Researcher: A tryptophan sits on a strand at this site, with loops and helices making up the rest. The target is a DUF2314 domain-containing protein from Bacteroidota, possibly just one domain of it, and the binder is a nanobody.

Target: MKYILSILSFILTLSCNTKKIERENEPDIYNVESSDIEMNEAIKKAQKTLDSFEIAIQNNSRVFKFFGLKKRFEENGNIEHIWIGNIINSNGKFYGIVDNLPEKITNVKLGDTVEINKNEISDWMYVKNSKLHGGYTIRLLVKRMSESERQDFEKNSDIKL

Starting nanobody: DVQLVESGGGLVHPGGSLRLSCAASGRTSSIRAVGWFRQAPGKDREFVAAIYWSVDFTYYADSVQGRFTISRDNDKNSVYLQMNSLKPEDTAVYYCAAKLLNLPFTAEESYAYWGRGTQVTVSS

The predicted pose of the binder on its target:
Amino acid sequence: MKYILSILSFILTLSCNTKKIERENEPDIYNVESSDIEMNEAIKKAQKTLDSFEIAIQNNSRVFKFFGLKKRFEENGNIEHIWIGNIINSNGKFYGIVDNLPEKITNVKLGDTVEINKNEISDWMYVKNSKLHGGYTIRLLVKRMSESERQDFEKNSDIKL
Amino acid sequence: DVQLVESGGGLVHPGGSLRLSCAASGRTSSIRAVGWFRQAPGKDREFVAAIYWSVDFTYYADSVQGRFTISRDNDKNSVYLQMNSLKPEDTAVYYCAAKLLNLPFTAEESYAYWGRGTQVTVSS
């Protein structure tokens, strides 16, 4: 079965050491590897608290600005976590529109409609009254900023973490 | 710090065109993408278009697809919004905004830095 092979391939790629992707003139981008304890704990917390996202999206009103799910994709040993927006929950399945540019994978594009299985979710978010709910991987990345970068982000961002 | 300054707004008749500019300065190495948002009187601010800082990938709101074109000039640290076939419903204050980190591309909440906006008025 293709899903079984994909699961096994994902497990094998998780055994790789953490590798920082270097980009000139951009913030550091972290690959999520099995050795990144803090990122794995953020992902686990997002997975354990997904019910909060489900309750909020079922009771969606104008006070909610954005619902997002971070979906794990895999292609030929490459793993990439990508934010999906415009989330719809239909018959117990999530669907949405890819809301980040894929950088490693080619089997999905920004703007594509995708199905999201719960076991593929690595983070969730929504904003209510300018406050971020969820976003555990976002919070970790902000924490990893230098003090000056973090202060700039917190001062200028419209969302409160 | 990143600073963003919009220009190019104004008054135009329906069917006309305008070109907005967004000049970025400061610590621009942190920018991952630049987007345009707009806010009409009495309405929420809404996404218009965005472009990646390092590559030529663009995304447009359905309401402007085919009429607006976003582009960039990295030598000038600038992003442009060419607005054609303008309609009265395009009347709004237009803001440019910069996204850091790998956050959702179309959500205004992903954007940390904002310009003060430039008024676009489409009227007879």

Modeller: Every structure and every effect on binding here is computed, not measured. Numbering is sequential along each chain rather than by an antibody scheme. The starting nanobody has no reliably modelled position on the target.

Researcher: What do N102→T and L103→D do in the binder's CDR3?

Modeller: They are predicted to be deleterious. Neither this variant nor the start docks convincingly, so contacts cannot explain the difference. The start remains the working design.

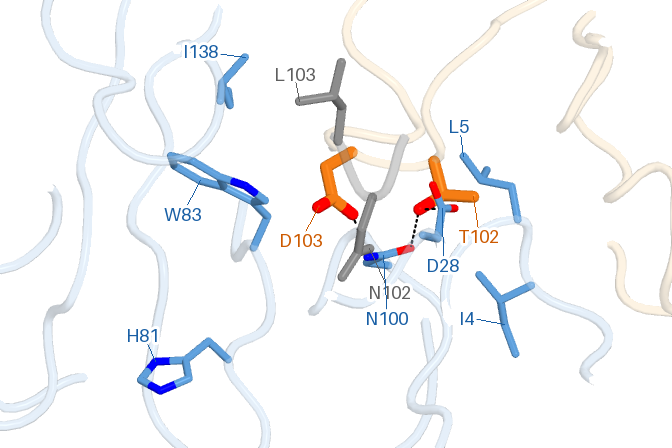
N102→T and L103→D with target W83, N100 and I138, showing old side chains in gray, new ones in orange and target residues in blue. Only one of the repeated predictions is pictured each time, with dashes for its possible hydrogen bonds; the text follows the consensus of the predictions, so the two can differ.

Researcher: What about L101→M with F105→V, also in CDR3?

Modeller: That pair is predicted to be strongly beneficial, and both swaps enter the working design. A well-defined complex appears. Binder M101 lies against target L141, V142, M145 and F153, a hydrophobic patch that plausibly suits a flexible, nonpolar side chain. Binder V105 touches target D99 and L110, and hydrogen bonds to D99 backbone to backbone. Either swap, or both, could be responsible.

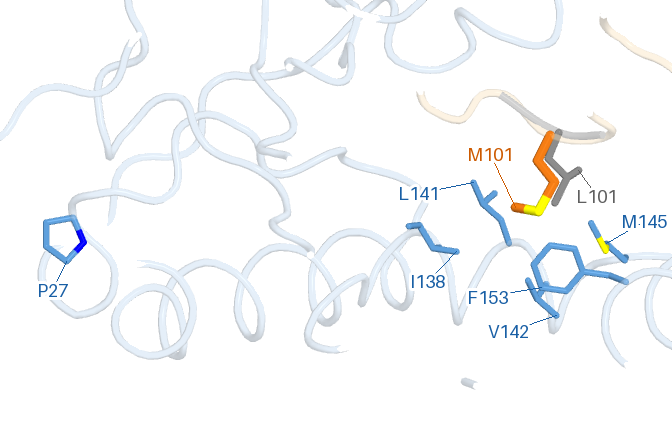
L101→M with target L141, V142, M145 and F153.

Researcher: And S54→N in CDR2, with P104→L, T106→S and A107→S in CDR3?

Modeller: The variant is predicted to be strongly deleterious. The binder shifts, and L104 loses the proline's contact with target F66 while keeping W83 and D99 and adding G85. Binder S106 still hydrogen bonds to target D99 but no longer packs against it. Binder S107 stays on target F66, which binder E109 now reaches too, and position 54 makes no lasting contact either way. Losing proline's rigidity may matter, but the swaps cannot be separated.

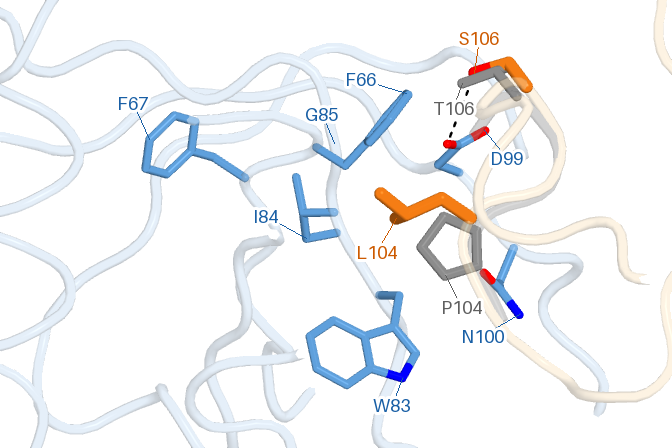
P104→L and T106→S with target F66, W83, G85 and D99.

Researcher: How does V55→P fare alone, in CDR2?

Modeller: It is predicted to be beneficial and is carried forward. Neither residue touches the target consistently, and the only addition puts binder E108 near the similarly charged target D158. Contacts don't explain the gain, though proline might steady the loop.

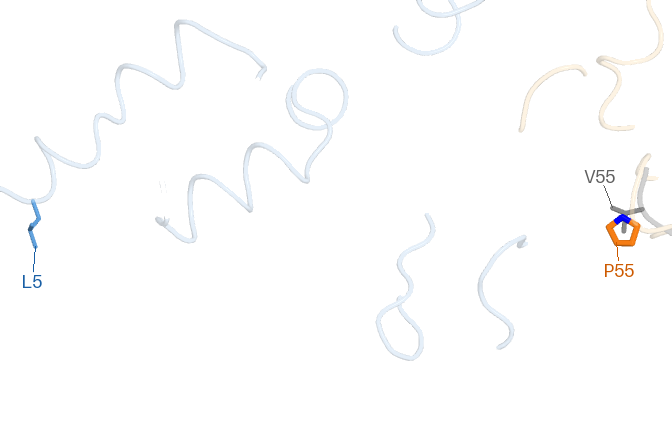
V55→P with target L5.

Researcher: What happens with N102→D in CDR3?

Modeller: The swap is predicted to be neutral, so the asparagine stays. Its hydrogen bond to target E103 gives way to an acid sitting beside an acid. That would normally be unfavorable, which suggests this contact carries little weight.

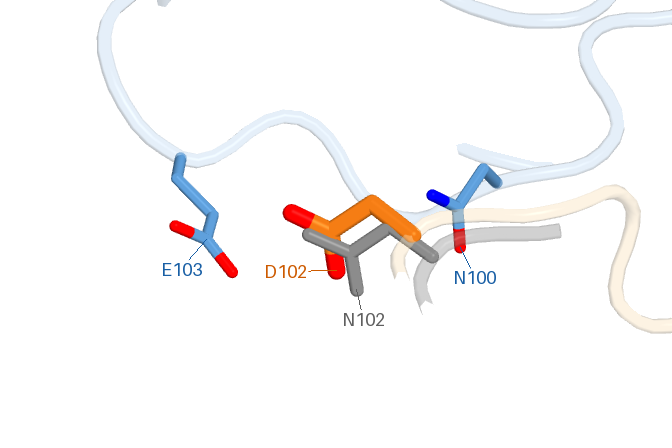
N102→D with target N100 and E103.

Researcher: Take Y52→F in CDR2 with L103→K, V105→K and A107→I in CDR3.

Modeller: Together they are predicted to be severely deleterious, and the complex is no longer well defined. In the working design, binder Y52 hydrogen bonds to target N100 and the backbone of target L101, and phenylalanine lacks its hydroxyl. The lysines put charges where binder L103 meets target I138 and binder V105 meets target L110. Isoleucine adds bulk where binder A107 meets target F66. Any of these could contribute.

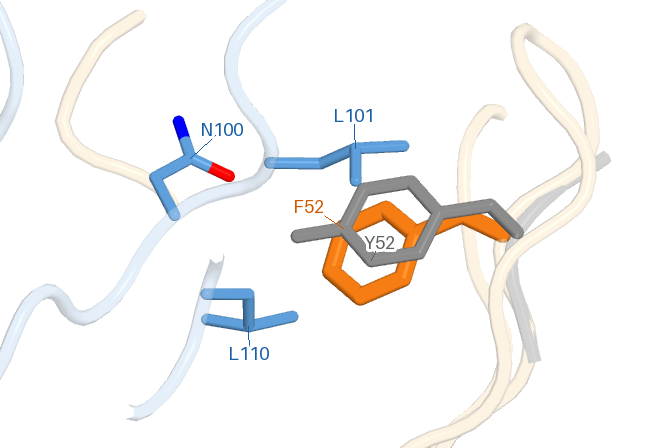
Y52→F with target N100, L101 and L110, the variant laid onto the earlier design's pose.

Researcher: What of R27→F in CDR1 and Y59→F in CDR2?

Modeller: This combination is predicted to be neutral and is not kept. Binder position 27 loses its salt bridge to target D152, while F59 rests on target L110 and G111 just as tyrosine does. Neither the bridge nor the hydroxyl appears essential.

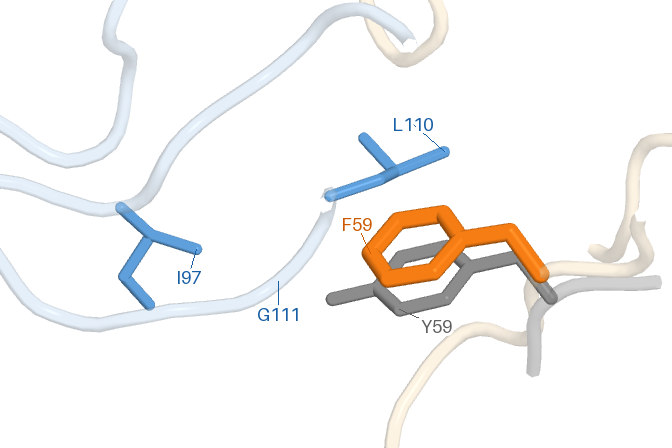
Y59→F with target I97, L110 and G111.

Researcher: And P104→W with E109→G, both in CDR3?

Modeller: They are predicted to be heavily deleterious, leaving no dependable binding pose. Binder P104 normally nestles against target F66, W83 and D99, where tryptophan may be too large. Glycine removes the side chain that binder E109 lays on target V127 and I159, and may also loosen the loop.

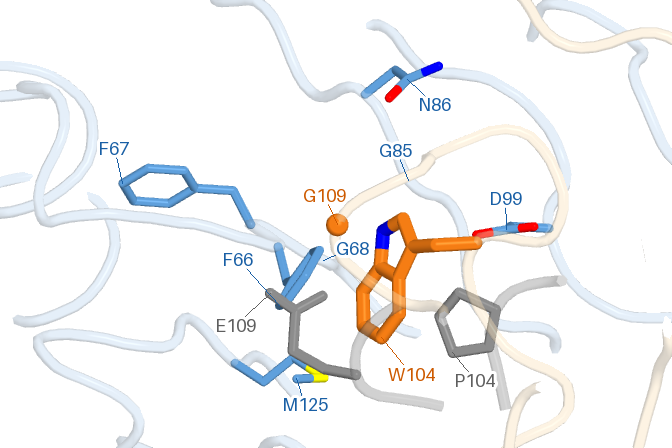
P104→W and E109→G with target F66, G85, D99 and M125.

Researcher: What does Y52→K in CDR2 do alongside P104→S in CDR3?

Modeller: That variant is predicted to be strongly deleterious, again without a settled pose. Lysine removes the ring that covers target L101, and serine offers little to the aromatic target F66 and W83. Replacements of binder Y52 and P104 have each come with large losses, although always alongside other swaps.

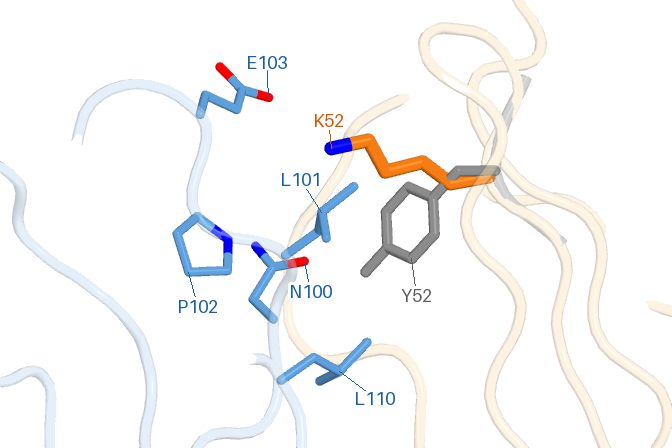
Y52→K with target N100, L101 and E103, the variant laid onto the earlier design's pose.

Researcher: How about L103→Q by itself in CDR3?

Modeller: This single swap is predicted to be strongly deleterious. Glutamine still touches target I138 and adds a backbone hydrogen bond to target N100, but binder V105 loses contact with target L110. A polar amide against a hydrophobic surface may cost more than the new bond repays.

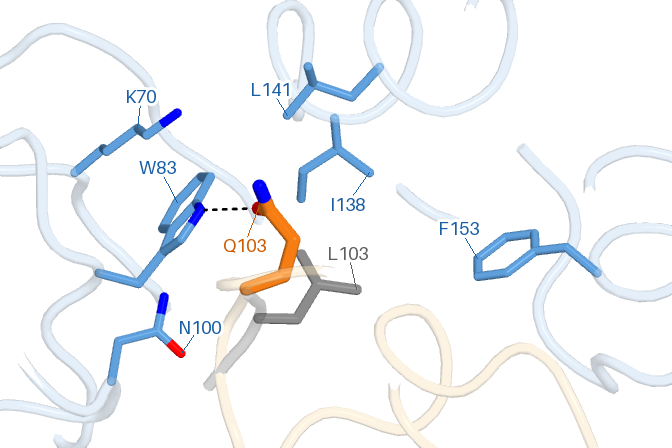
L103→Q with target W83, N100, I138 and L141.

Researcher: What about M101→F, L103→G, V105→L and T106→S, all in CDR3?

Modeller: The set is predicted to be neutral, so the working design stands. Binder F101 keeps target L141, V142 and M145 but loses F153. Binder G103 exchanges packing on target I138 for a backbone hydrogen bond to N100. Binder L105 matches valine's contacts, and S106 keeps its hydrogen bonding to target D99. Smaller gains and losses occur elsewhere. Since glycine is tolerated in this company, glutamine's trouble may be its polar group more than the missing leucine.

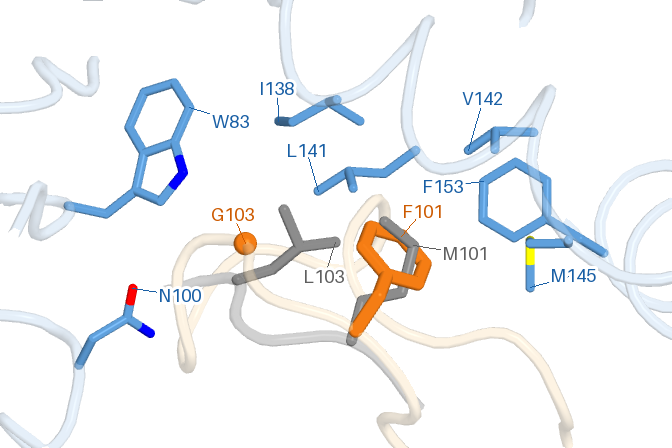
M101→F and L103→G with target N100, I138, L141, V142 and M145.

Researcher: And T106→F alone, in CDR3?

Modeller: It is predicted to be deleterious. The ring packs on target I97, D99, L110 and G111, and the backbone bond to D99 survives, but threonine's side-chain hydrogen bond is gone. The binder shifts, breaking the salt bridge from its R32 to target E103 and the bond from its Y52 to the target L101 backbone. The extra bulk seems to displace useful contacts.

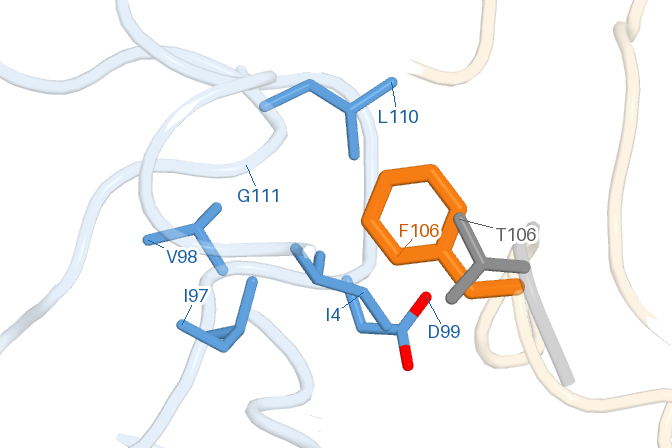
T106→F with target I97, D99, L110 and G111, the old binder laid onto the new pose.

Researcher: What comes of K99→L with N102→E in CDR3?

Modeller: The pair is predicted to be beneficial and joins the working design. Binder K99 only grazes target N100, and leucine makes no lasting contact. Binder E102 trades the bond to target E103 for a backbone hydrogen bond to target W83, despite lying near the acidic target E80. Binder L103 gains a backbone bond to target N100 and P104 reaches target M125, while V105 stops packing on target D99. The loop may be better seated, but neither swap can be credited alone.

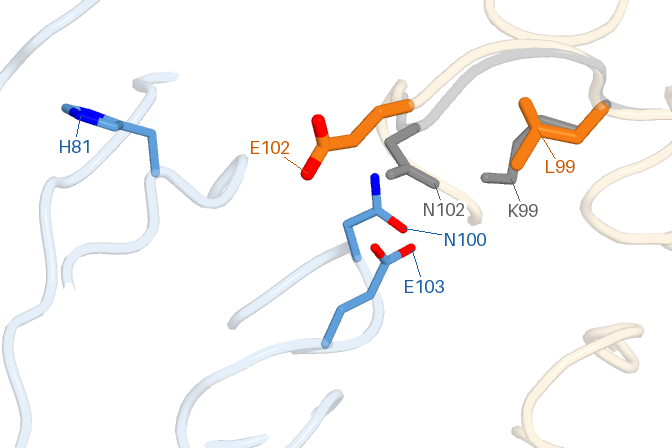
N102→E and K99→L with target H81, N100 and E103.

Researcher: Consider I31→F in CDR1, F57→Y in CDR2, and E102→D and E109→S in CDR3.

Modeller: These are predicted to be beneficial, and all are kept. Position 31 makes no steady contact before or after, and binder Y57 covers target L101 and L110 as phenylalanine does. Binder D102 retains the backbone bond to target W83, now with target E103 as its acidic neighbor. Binder S109 keeps target I159 but loses V127. Binder V105 regains packing on target D99, though it and Y52 each give up some hydrogen bonding. These exchanges don't clearly explain the gain.

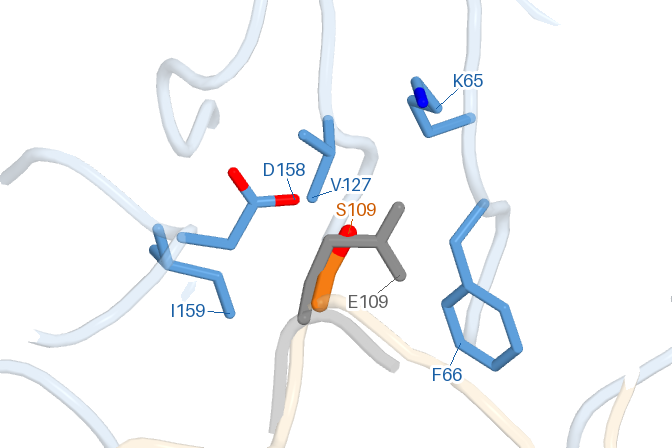
E109→S with target V127, D158 and I159.

Researcher: What about S30→R in CDR1 with M101→Y in CDR3?

Modeller: They are predicted to be neutral and are left out. Arginine turns a hydrogen bond with target E149 into a salt bridge, while tyrosine keeps target L141 and M145 but loses F153. Elsewhere, binder Y52 and A112 gain hydrogen bonds, D102 loses its bond to target W83, and P104 leaves target M125. The gains and losses may cancel.

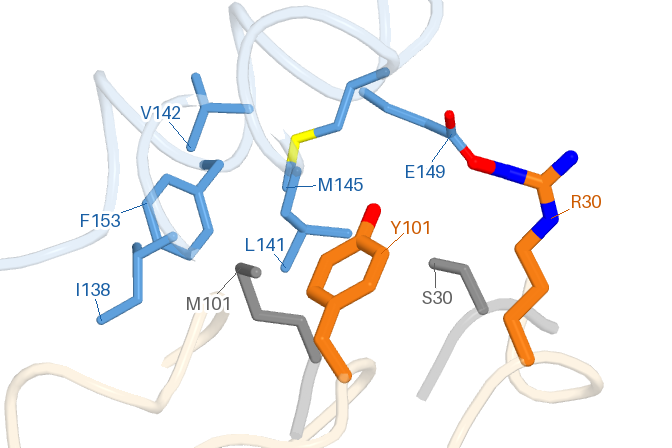
M101→Y and S30→R with target L141, M145, E149 and F153.

Researcher: And S30→Q in CDR1 with P55→R in CDR2?

Modeller: This variant is predicted to be neutral too, so the working design is unchanged. Glutamine loses the bond to target E149. Binder P55, which by now rests on target L101, gives way to an arginine that forms a salt bridge with target E103 and hydrogen bonds to the target P102 backbone. Those polar contacts bring no net gain.

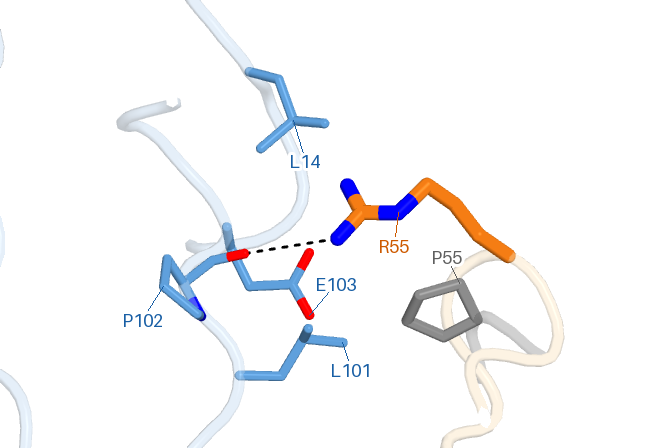
P55→R with target L101, P102 and E103.

Researcher: Which design comes out best overall?

Modeller: The one carrying I31→F, V55→P, F57→Y, K99→L, L101→M, N102→D, F105→V and E109→S. It has a confidently modelled interface and is predicted to bind far better than the start.

Final nanobody: DVQLVESGGGLVHPGGSLRLSCAASGRTSSFRAVGWFRQAPGKDREFVAAIYWSPDYTYYADSVQGRFTISRDNDKNSVYLQMNSLKPEDTAVYYCAALLMDLPVTAESSYAYWGRGTQVTVSS

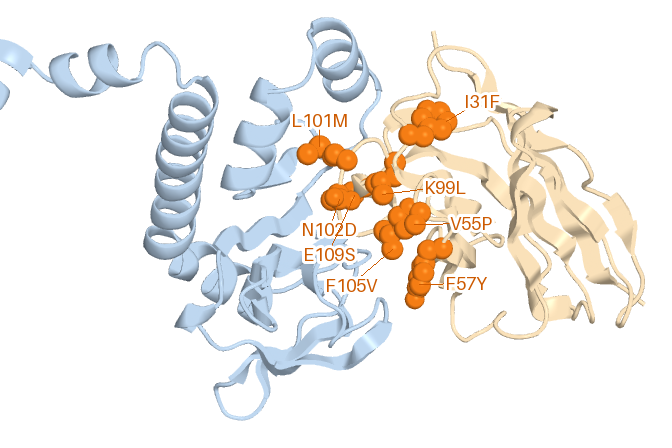
The whole final complex, with the target in pale blue, the binder in pale orange and side chains that differ from the start as orange spheres.

Researcher: What does this target want from a binder?

Modeller: The predictions favor a CDR3 that covers hydrophobic surface while hydrogen bonding through its backbone. Binder position 101 suits methionine against target L141, M145 and F153, with aromatic rings tolerated in combination. Position 102 accepts an acid, 103 suits leucine beside target I138, and 104 appears to want proline against target F66 and W83. At target D99, they favor an aliphatic residue at 105 and a small hydroxyl-bearing one at 106. In CDR2, they favor tyrosine at 52, proline at 55 and aromatic rings at 57 and 59, around target L101 and L110.

Salt bridges from CDR1 positions 27 and 30 appear optional. The clearest things to avoid are glutamine at binder position 103 and a bulky ring at 106. Charges at 103 or 105, and replacing Y52 or P104, also look risky, though that evidence comes only from combined swaps.